# Fitting an antibody to a RelE/ParE family toxin

A surface that mixes charged and greasy side chains poses an awkward chemical problem: a binder must cover the nonpolar parts without stranding charges away from water. This site on a bacterial RelE/ParE family toxin, from a type II toxin-antitoxin system, presented such a mixture across its helices and strands.

Target sequence: MSRSLAFRRQARQEFDAAGDWYERERSGLGQAFLAEVERVLQRVVSNPEAFPEVLEGIRKAVIKRFPYCLYFRIRGEVIVVLAVFHSARNPAVWRTRK

Starting antibody Fv: VH: EVQLVQSGAEVKKPGESLKISCKGSGHASFLSTVGWVRQMPGKGLEWMGIINFLNSNTRYSPSFQGQVTISADKSITTAYLQWSSLKASDTAMYYCARREFIEDDERVYWGQGTLVTVSS VL: DIVMTQTPLSSPVTLGQPASISCRSSQSLLDYFGNTALSWLQQRPGQPPRLLIYKVSDRDSGVPDRFSGSGAGTDFTLKISRVEAEDVGVYYCMQILYLPYTFGGGTKVEIK

This is the structural model for those sequences.
Amino acid sequence: MSRSLAFRRQARQEFDAAGDWYERERSGLGQAFLAEVERVLQRVVSNPEAFPEVLEGIRKAVIKRFPYCLYFRIRGEVIVVLAVFHSARNPAVWRTRK
Amino acid sequence: EVQLVQSGAEVKKPGESLKISCKGSGHASFLSTVGWVRQMPGKGLEWMGIINFLNSNTRYSPSFQGQVTISADKSITTAYLQWSSLKASDTAMYYCARREFIEDDERVYWGQGTLVTVSS
Amino acid sequence: DIVMTQTPLSSPVTLGQPASISCRSSQSLLDYFGNTALSWLQQRPGQPPRLLIYKVSDRDSGVPDRFSGSGAGTDFTLKISRVEAEDVGVYYCMQILYLPYTFGGGTKVEIK
């Protein structure tokens, strides 16, 4: 049974910004990034507990072929995406997000 | 700015099939749901069902389960409502309604409607 | 299914006077995040539904401030402080907490 999905507003902004950045770097690259995020989210909503917990209650999914990770929390029947974050950035930026 | 554009009015006979469409905007359509709502002449609003664009999962209201098919083509940001065999009682206005996956944005936005008339 | 009960069925109102529409849900509409998943829709004659209010009391863009929503738990109210001719139509409450989403039966606001 799949859970519903909700983005924190900051996480949605990070996702949009990353997609826009890749498209500016090379035409079609933003679309490729969106496709990988879509695939990751499909896996997350179908089996969220298969993803490693990296902080209490916060799980991490690697976005294939891009140096980005998706951080999420399971809150009942809802998957809450907390961050879409470049792997090299300081995780303190999102650690306080609920 | 979310805009939903539905296909035009339809006049059909009982037993015919029909597929109506609801086209939205945006490139990240997989982060949204589209629902279908029936309004029979002079009546209120009835939720028929919903499709999740991320995984194409559908959920139907009990009274519509098995009566219609909801589907999507994510490449053109379009949801569909389909009957395999129309009845005169399917005569109604049909609306699509879209919601995005943002945690504190519980707004649902509406298409313009598609009038379906089924008569012999 | 969450049953939404809306009263009155018809609200004839003198122009410039207030109108009040009540909506009751069969269970709490409080979601996991602390938001209450209740919206109010306006349907003018011959038009599609239009979002007026979401999260009980938040007005959608372009909705005049004479429209206000209130309530908590299972009891909700839409108020129009001064009814204008353009406010004629049918008003619905809608819950979006659990599928299937459900609507109140509608309240027809008309000028008497």
């Amino acid at each position: 049974m799949s859970r519903s999905l909700a983005f924190r507003r900051q996480a949605r902004q990070e996702f949009d910004a990353a997609g826009d950045w890749y498209e500016r770097e090379r035409s079609g690259l933003g679309q490729a990034f969106l496709a990988e995020v879509e695939r990751v989210l499909q896996r997350v909503v179908s089996n969220p507990e298969a993803f490693p917990e990296v902080l209490e209650g916060i799980r991490k999914a690697v976005i294939k072929r891009f140096p980005y990770c998706l951080y999420f929390r399971i809150r009942g029947e809802v998957i809450v995406v907390l961050a879409v974050f470049h792997s090299a950035r300081n995780p303190a930026v999102w650690r306080t997000r609920k | 700015e979310v805009q939903l554009v539905q296909s035009g009015a339809e006049v059909k006979k009982p037993g015919e099939s029909l597929k109506i469409s609801c086209k939205g905007s945006g490139h990240a359509s997989f982060l949204s749901t589209v629902g279908w709502v029936r309004q029979m002449p002079g009546k209120g609003l009835e939720w028929m069902g919903i499709i999740n664009f991320l995984n194409s999962n559908t959920r139907y209201s009990p009274s519509f389960q098995g009566q219609v098919t909801i589907s999507a083509d994510k490449s053109i940001t379009t949801a569909y409502l389909q009957w395999s065999s129309l009845k005169a009682s399917d005569t109604a206005m049909y609306y699509c309604a879209r919601r995005e996956f943002i945690e504190d944005d519980e707004r649902v936005y509406w298409g313009q409607g598609t009038l379906v008339t089924v008569s012999s | 299914d969450i049953v939404m009960t809306q009263t009155p069925l018809s609200s004839p109102v003198t122009l410039g006077q207030p109108a009040s529409i009540s909506c009751r849900s069969s269970q709490s509409l409080l979601d996991y995040f602390g938001n209450t998943a209740l919206s109010w829709l306006q349907q003018r004659p011959g038009q599609p539904p239009r979002l007026l209010i979401y999260k009980v009391s938040d007005r959608d863009s372009g909705v005049p401030d004479r429209f206000s929503g209130s309530g908590a738990g299972t009891d909700f109210t839409l108020k129009i402080s001064r009814v204008e001719a353009e406010d004629v139509g049918v008003y619905y409450c809608m819950q979006i907490l659990y599928l299937p989403y459900t609507f109140g039966g509608g309240t027809k606001v008309e000028i008497k």

Nothing here was measured experimentally; both structures and binding effects were computed. HC and LC mark residues of the antibody's heavy and light chains, and residues without either label belong to the target. Numbering runs sequentially along each chain. Each candidate was made from, and compared with, the best design so far, called the incumbent.

## The Phe7 and Arg75 neighborhoods

The first candidate carried aspartate in place of HC Leu31 and leucine in place of HC Phe101. In the CDR-H1 loop, HC Leu31 had rested against target Phe7, Arg12 and Phe15. In CDR-H3, HC Phe101 had touched Leu5 and shared a backbone hydrogen bond with Phe7. The model predicted severely impaired binding, and the start remained the incumbent. No reliable pose emerged, and the two mutations' effects could not be separated.

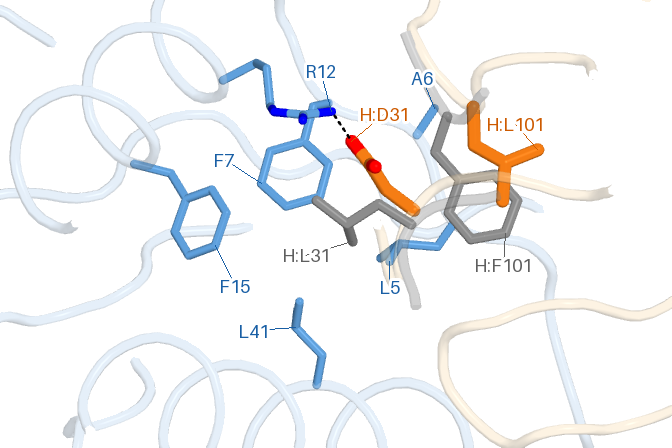
Aspartate in place of HC Leu31 and leucine in place of HC Phe101, with old side chains gray, new ones orange, and target residues, including Leu5, Phe7 and Phe15, blue. These views use one predicted model apiece and draw its polar contacts as dashes; the text counts only contacts that most of the models share.

Next came glutamine in place of LC Tyr32, a CDR-L1 residue that had leaned on Arg75. This candidate was predicted to outbind the incumbent and replaced it. The glutamine only grazed Arg75 through Val78, but LC Phe33 now reached Arg75, and HC Asp105 formed a salt bridge with Arg9. HC Arg107 also approached Arg9, while HC Asn57 lost its hydrogen bond to Ser2. The benefit may therefore have come from neighboring loops resettling.

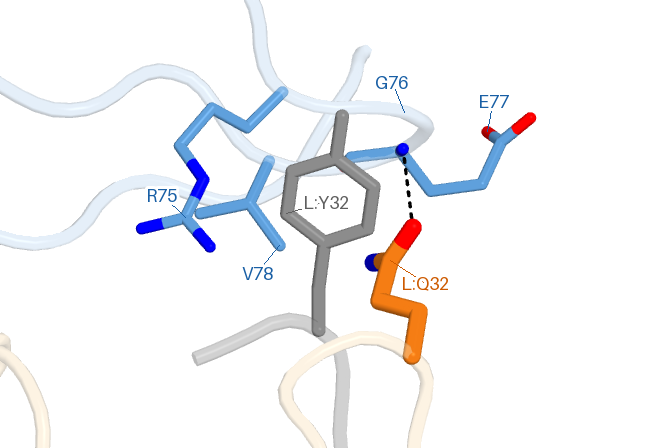
Glutamine in place of LC Tyr32, beside target Arg75 through Val78.

Glutamate in place of HC Leu31 changed only the side chain lying against Phe7, Arg12 and Phe15. Relative to the incumbent, it was expected to bind far worse and was dropped. The complex could not be modelled with confidence. Although Arg12 offered an opposite charge, putting a carboxylate against two aromatic rings plausibly cost too much lost hydration.

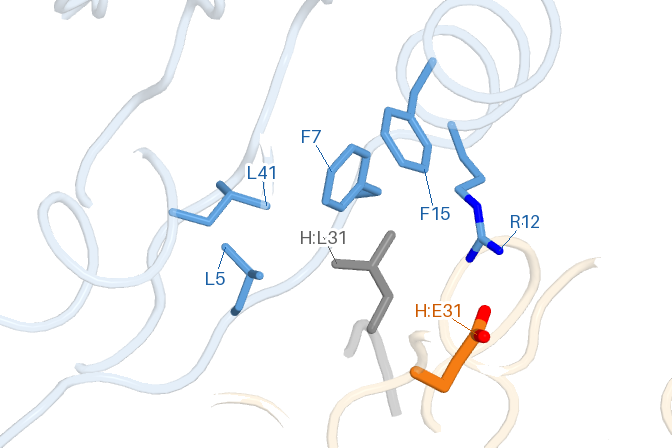
Glutamate in place of HC Leu31, laid onto the earlier design's pose beside target Phe7, Arg12 and Phe15.

## The helix from Arg9 to Asp16

Glutamine in place of HC Arg107 removed a CDR-H3 positive charge that had sat near the likewise positive Arg9. The prediction was a much poorer binder than the incumbent, so the arginine stayed. The glutamine made no lasting contact with the target. Relieving repulsion would ordinarily help, and the contacts did not explain this result.

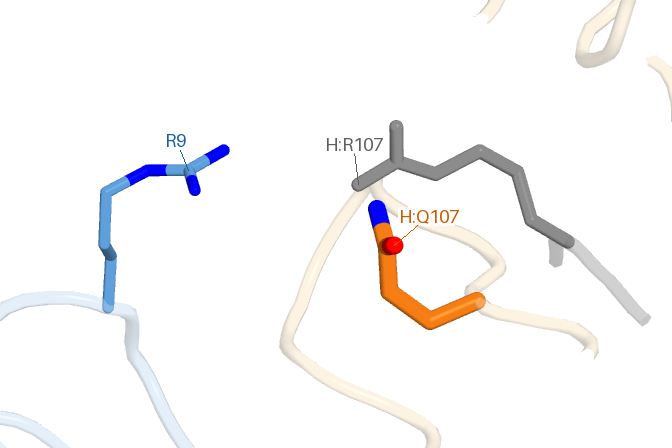
Glutamine in place of HC Arg107, near target Arg9.

Tyrosine in place of HC His27 enlarged a CDR-H1 ring that had touched Leu34. Compared with the incumbent, it produced roughly equivalent computed binding and was not kept. The tyrosine retained Leu34, lay against Asp16 and hydrogen-bonded to that residue's backbone. An added hydrogen bond may merely have replaced one to water.

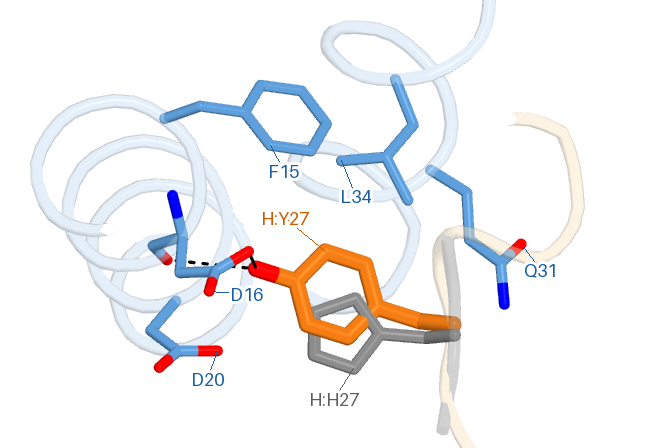
Tyrosine in place of HC His27, near target Asp16 and Leu34.

## CDR-H3 and the target's strands

Isoleucine in place of HC Glu103 altered a residue that had lain against Arg8, formed salt bridges with Arg8 and Arg75, and paired its backbone with that of Phe7. The model predicted improved binding, and this became the incumbent. The isoleucine kept the backbone bond and nestled among Ala6, Phe7, Arg8 and Val80, while HC Asp104 gained a backbone hydrogen bond to Arg9. Covering this largely nonpolar surface was apparently worth more than the salt bridges.

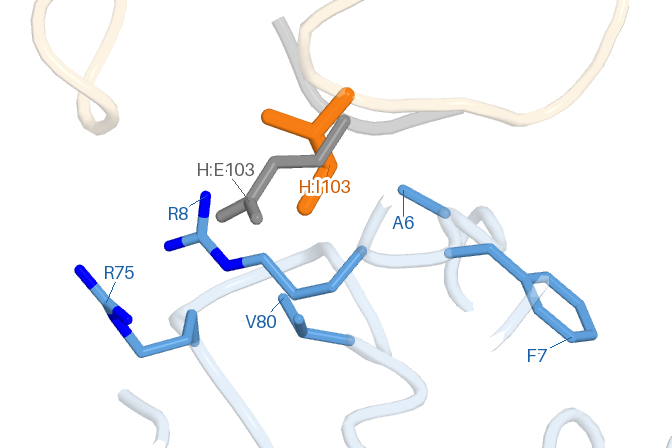
Isoleucine in place of HC Glu103, among target Ala6, Phe7, Arg8 and Val80.

Farther along that loop, glutamine in place of HC Glu106 neutralized a residue with no persistent target contact. This candidate was predicted to match the incumbent, which stayed. The glutamine found no partner either, suggesting that this charge mattered little. The HC Asp104 backbone bond to Arg9 disappeared without evident cost.

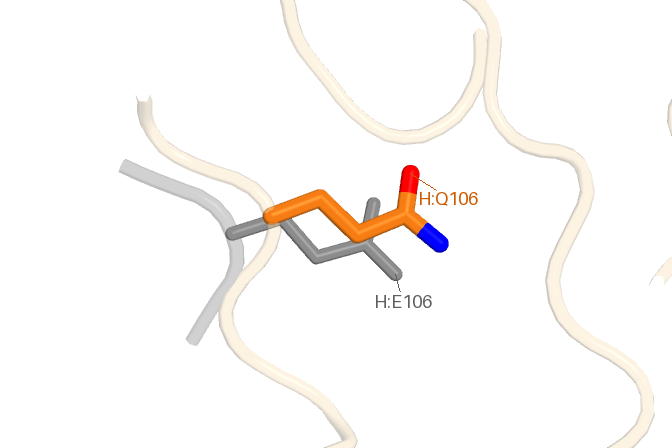
Glutamine in place of HC Glu106, with no target residue close enough to draw.

## Around Phe15, Arg12 and Val78

Leucine in place of HC Ala28 came with tryptophan in place of LC Phe33. The alanine, in CDR-H1, had touched Phe15, and the phenylalanine, in CDR-L1, had covered Arg75, Val78 and Val80. Relative to the incumbent, the pair was expected to bind worse and was set aside. The leucine added Leu34 and the tryptophan kept the same partners, but hydrogen bonds from LC Gln32 to Arg75 and HC Asp104 to Arg9 were lost. Extra bulk at either position may have disturbed the fit.

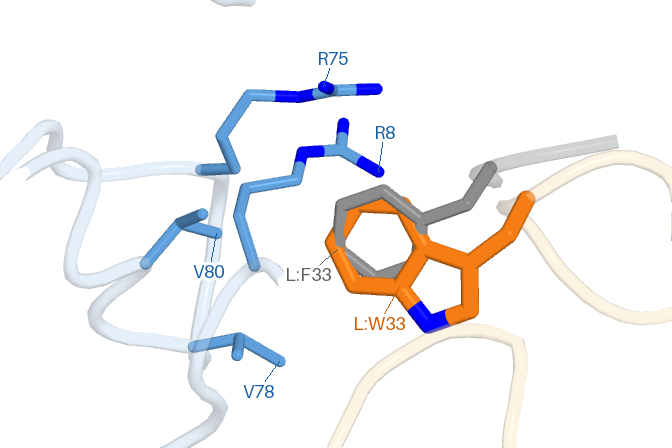
Tryptophan in place of LC Phe33, beside target Arg75, Val78 and Val80.

Another candidate combined aspartate in place of HC Glu100 with lysine in place of LC Gln32. The CDR-H3 glutamate had formed a salt bridge with Arg12, and the glutamine by now touched Arg75 and hydrogen-bonded to its backbone. The prediction was a poorer binder than the incumbent, and neither mutation was kept. The shorter acid scarcely reached Arg12, the lysine made a backbone hydrogen bond to Arg75 and touched Val78, and HC Asp104 lost its bond to Arg9. Either the lost reach or a new positive charge near Arg75 could have been responsible.

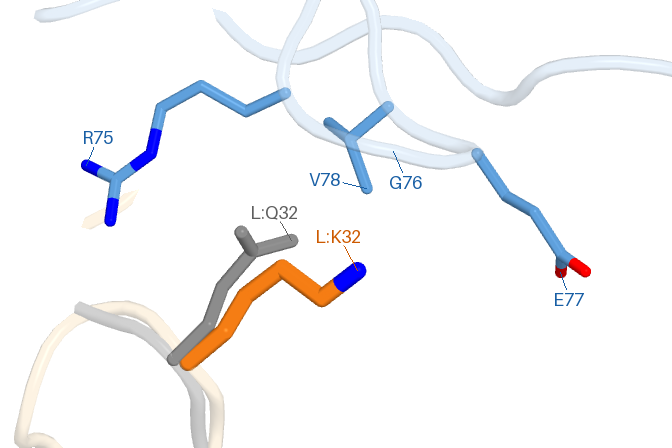
Lysine in place of LC Gln32, beside target Arg75 through Val78.

Valine in place of HC Ala28 modestly enlarged the side chain facing Phe15. Compared with the incumbent, it produced about equivalent modelled binding, so the alanine remained. The valine touched both Phe15 and Leu34, and the HC Asp104 bond to Arg9 again vanished. There seemed to be room for a small branched residue, but no reward.

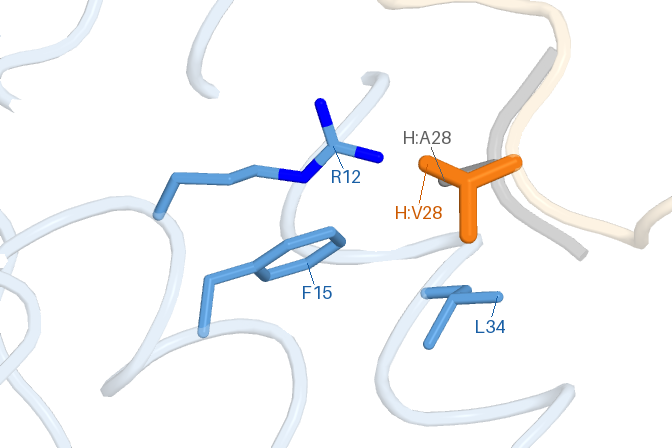
Valine in place of HC Ala28, near target Phe15 and Leu34.

Tyrosine in place of HC Leu31 brought a ring to the position contacting Phe7, Arg12 and Phe15. The model predicted greatly impaired binding, and the leucine stayed. The tyrosine reached Leu5, Phe7, Phe15 and Leu41, and HC Ala28 gained a backbone hydrogen bond to Arg12. However, HC Phe30 came away from Phe15, and HC Leu54 from Leu41 and Val45. The larger side chain probably made room at its neighbors' expense.

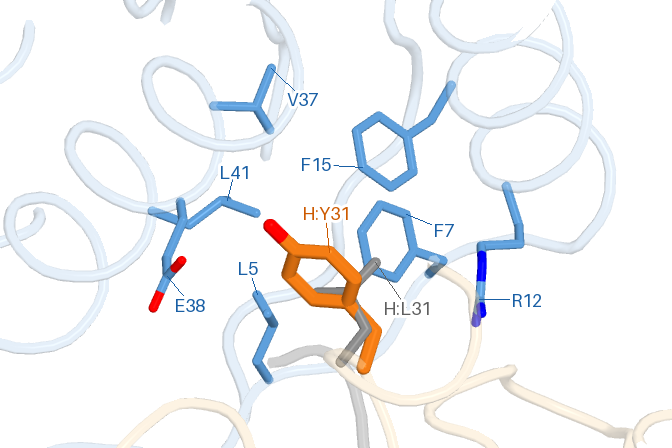
Tyrosine in place of HC Leu31, among target Leu5, Phe7, Phe15 and Leu41.

## CDR-H2 and the helix bearing Leu41

Phenylalanine in place of HC Ser29 was paired with threonine in place of HC Asn55. The CDR-H1 serine had lacked a stable target contact, and the CDR-H2 asparagine had only brushed Ser2. This candidate was predicted to outbind the incumbent, and both mutations were carried forward. The phenylalanine found no regular partner, and the threonine merely skimmed Val45. Elsewhere, HC His27 gained a hydrogen bond to Asp16 and HC Leu54 left Val45. These contacts did not clearly explain the gain, and neither mutation could be credited alone.

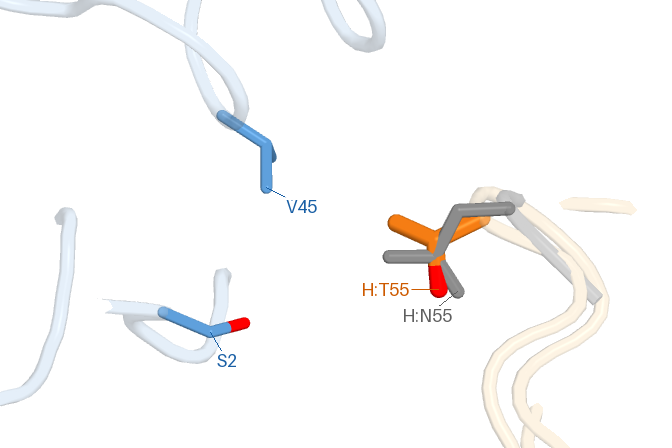
Threonine in place of HC Asn55, with target Ser2 and Val45.

Isoleucine in place of HC Leu54 reshaped a residue that had touched Leu41 and Gln42 and made a backbone hydrogen bond to the latter. Relative to the incumbent, it was expected to bind worse and was discarded. All those contacts persisted, so they offered no explanation. Branching closer to the backbone may have suited this loop less well.

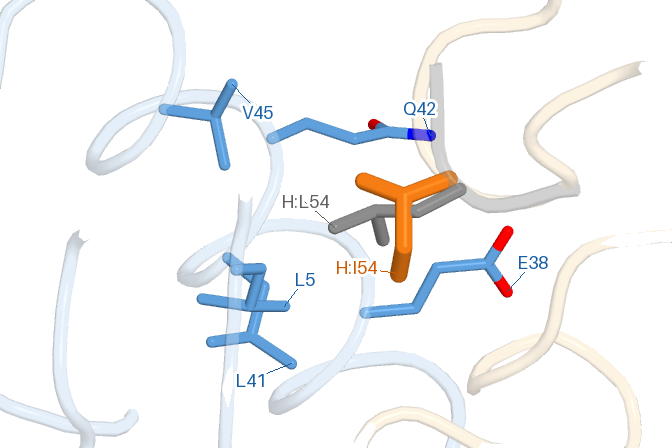
Isoleucine in place of HC Leu54, beside target Leu41, Gln42 and Val45.

Arginine in place of HC Leu31 came with tyrosine in place of HC Phe53. The leucine still lay against Phe7, Arg12 and Phe15, while the CDR-H2 phenylalanine had just grazed Glu38. The prediction was a far poorer binder, and the incumbent stood. The arginine kept both aromatic contacts and formed a salt bridge with Asp16, but sat near the like charge of Arg12. The tyrosine held no steady contact, and nearby packing shifted, with HC Phe101 leaving Leu5. A poor fit for arginine would agree with the earlier replacements of HC Leu31, though this pair did not isolate it.

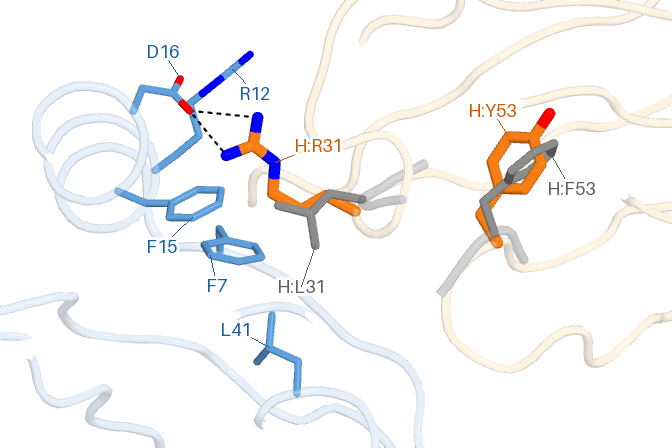
Arginine in place of HC Leu31 and tyrosine in place of HC Phe53, with target Phe7, Arg12, Phe15 and Asp16.

## The strand edge and adjoining helices

Leucine in place of HC Ile103 was combined with methionine in place of LC Gln32. The isoleucine had contacted Ala6, Phe7, Arg8 and Val80, and the glutamine had hydrogen-bonded to the Arg75 backbone. Compared with the incumbent, the pair produced similar computed binding and was not adopted. The leucine lost its packing against Phe7 but kept the backbone bond and the other partners. The methionine rested on Arg75, and HC Asn57 regained its bond to Ser2. Both substitutions seemed tolerable, although opposing effects might have cancelled.

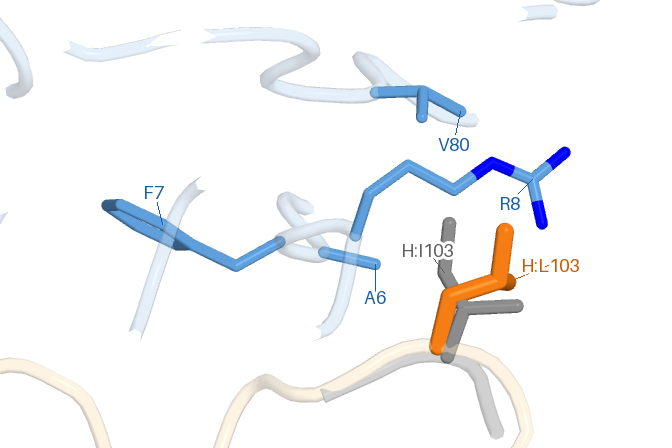
Leucine in place of HC Ile103, among target Ala6, Phe7, Arg8 and Val80.

Serine in place of HC Phe30 and leucine in place of HC Phe101 exchanged two rings for smaller groups. The first had lain across Leu34 and Glu38, and the second against Leu5. This candidate was predicted to underperform the incumbent and was dropped. The serine hydrogen-bonded to Glu38, while the leucine kept the backbone bond to Phe7 but missed Leu5. HC His27 also left Leu34, and the framework residue HC Lys74 lost its salt bridge with Glu38. Reduced nonpolar coverage at either site was a plausible cause.

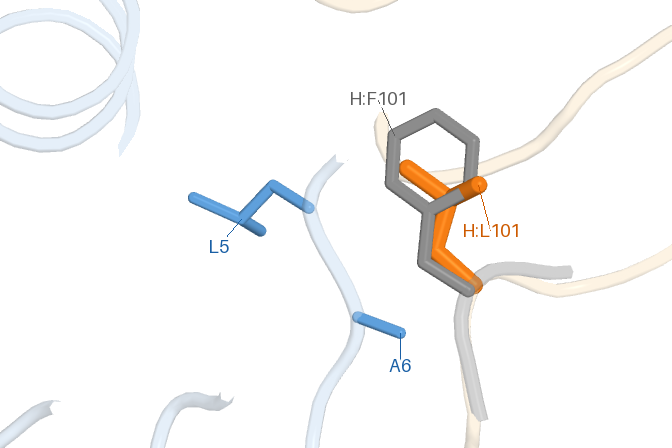
Leucine in place of HC Phe101, beside target Leu5 and Ala6.

Leucine in place of HC Ile102 moved the branch in a CDR-H3 side chain that had rested on Arg9 and Arg12. Relative to the incumbent, it was expected to bind about the same and was not retained. The leucine kept only Arg12, HC Glu100 lost its salt bridge to that residue, and HC Leu54 gained contact with Glu38. These shifts were apparently minor or offsetting.

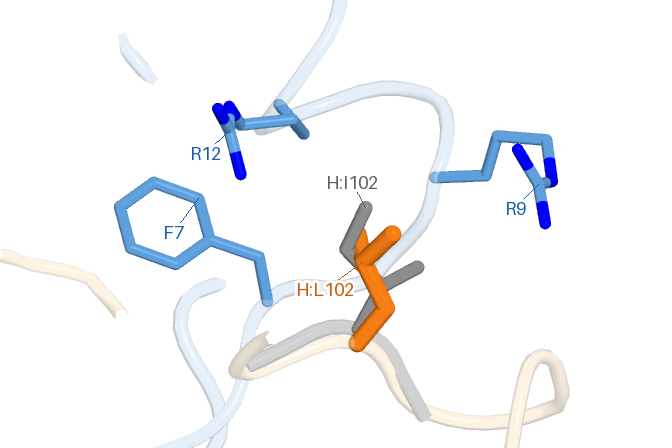
Leucine in place of HC Ile102, near target Arg9 and Arg12.

Tryptophan in place of HC Ala28 was paired with tyrosine in place of HC Asp105. The alanine had touched Phe15, and the CDR-H3 aspartate had formed a salt bridge with Arg9. The model predicted severely impaired binding, and both were rejected. The tryptophan spread over Arg12, Phe15, Asp16 and Leu34, taking over the hydrogen bond to Asp16 from HC His27. The tyrosine lay against Arg9 without pairing its charge, and HC Phe101 shifted from Leu5 to Ala6. Crowding, the missing salt bridge or both may have outweighed the added contacts.

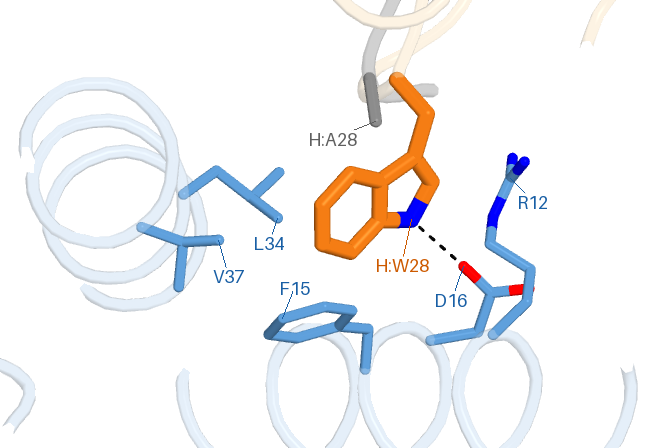
Tryptophan in place of HC Ala28, among target Arg12, Phe15, Asp16 and Leu34.

## The whole interface

The best design overall carried glutamine in place of LC Tyr32, isoleucine in place of HC Glu103, phenylalanine in place of HC Ser29 and threonine in place of HC Asn55. It was predicted to bind far better than the start, with a confidently modelled interface.

Final sequence: VH: EVQLVQSGAEVKKPGESLKISCKGSGHAFFLSTVGWVRQMPGKGLEWMGIINFLTSNTRYSPSFQGQVTISADKSITTAYLQWSSLKASDTAMYYCARREFIIDDERVYWGQGTLVTVSS VL: DIVMTQTPLSSPVTLGQPASISCRSSQSLLDQFGNTALSWLQQRPGQPPRLLIYKVSDRDSGVPDRFSGSGAGTDFTLKISRVEAEDVGVYYCMQILYLPYTFGGGTKVEIK

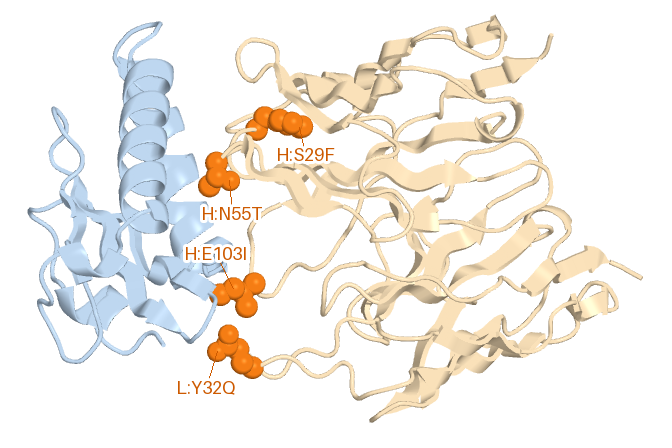
The final complex, with the target pale blue, the binder pale orange, and side chains differing from the start as orange spheres.

The predictions favored well-fitted nonpolar side chains with charged partners around them. The clearest preference was for leucine at HC 31, against Phe7 and Phe15. Leucine also suited HC 54, against Leu41, while HC 103 favored isoleucine, or perhaps leucine, with its backbone bonded to Phe7. Alanine or valine sufficed at HC 28, glutamine beat tyrosine at LC 32, and arginine was strongly preferred to glutamine at HC 107 for reasons the contacts left unclear.

Paired mutations gave more tentative support for phenylalanines at HC 30, HC 101 and LC 33, for HC Phe29 together with HC Thr55, and for acids able to reach Arg9 and Arg12. The predictions argued against charge or a large ring at HC 31, isoleucine at HC 54 and possibly bulk at HC 28, even where a replacement touched more of the target.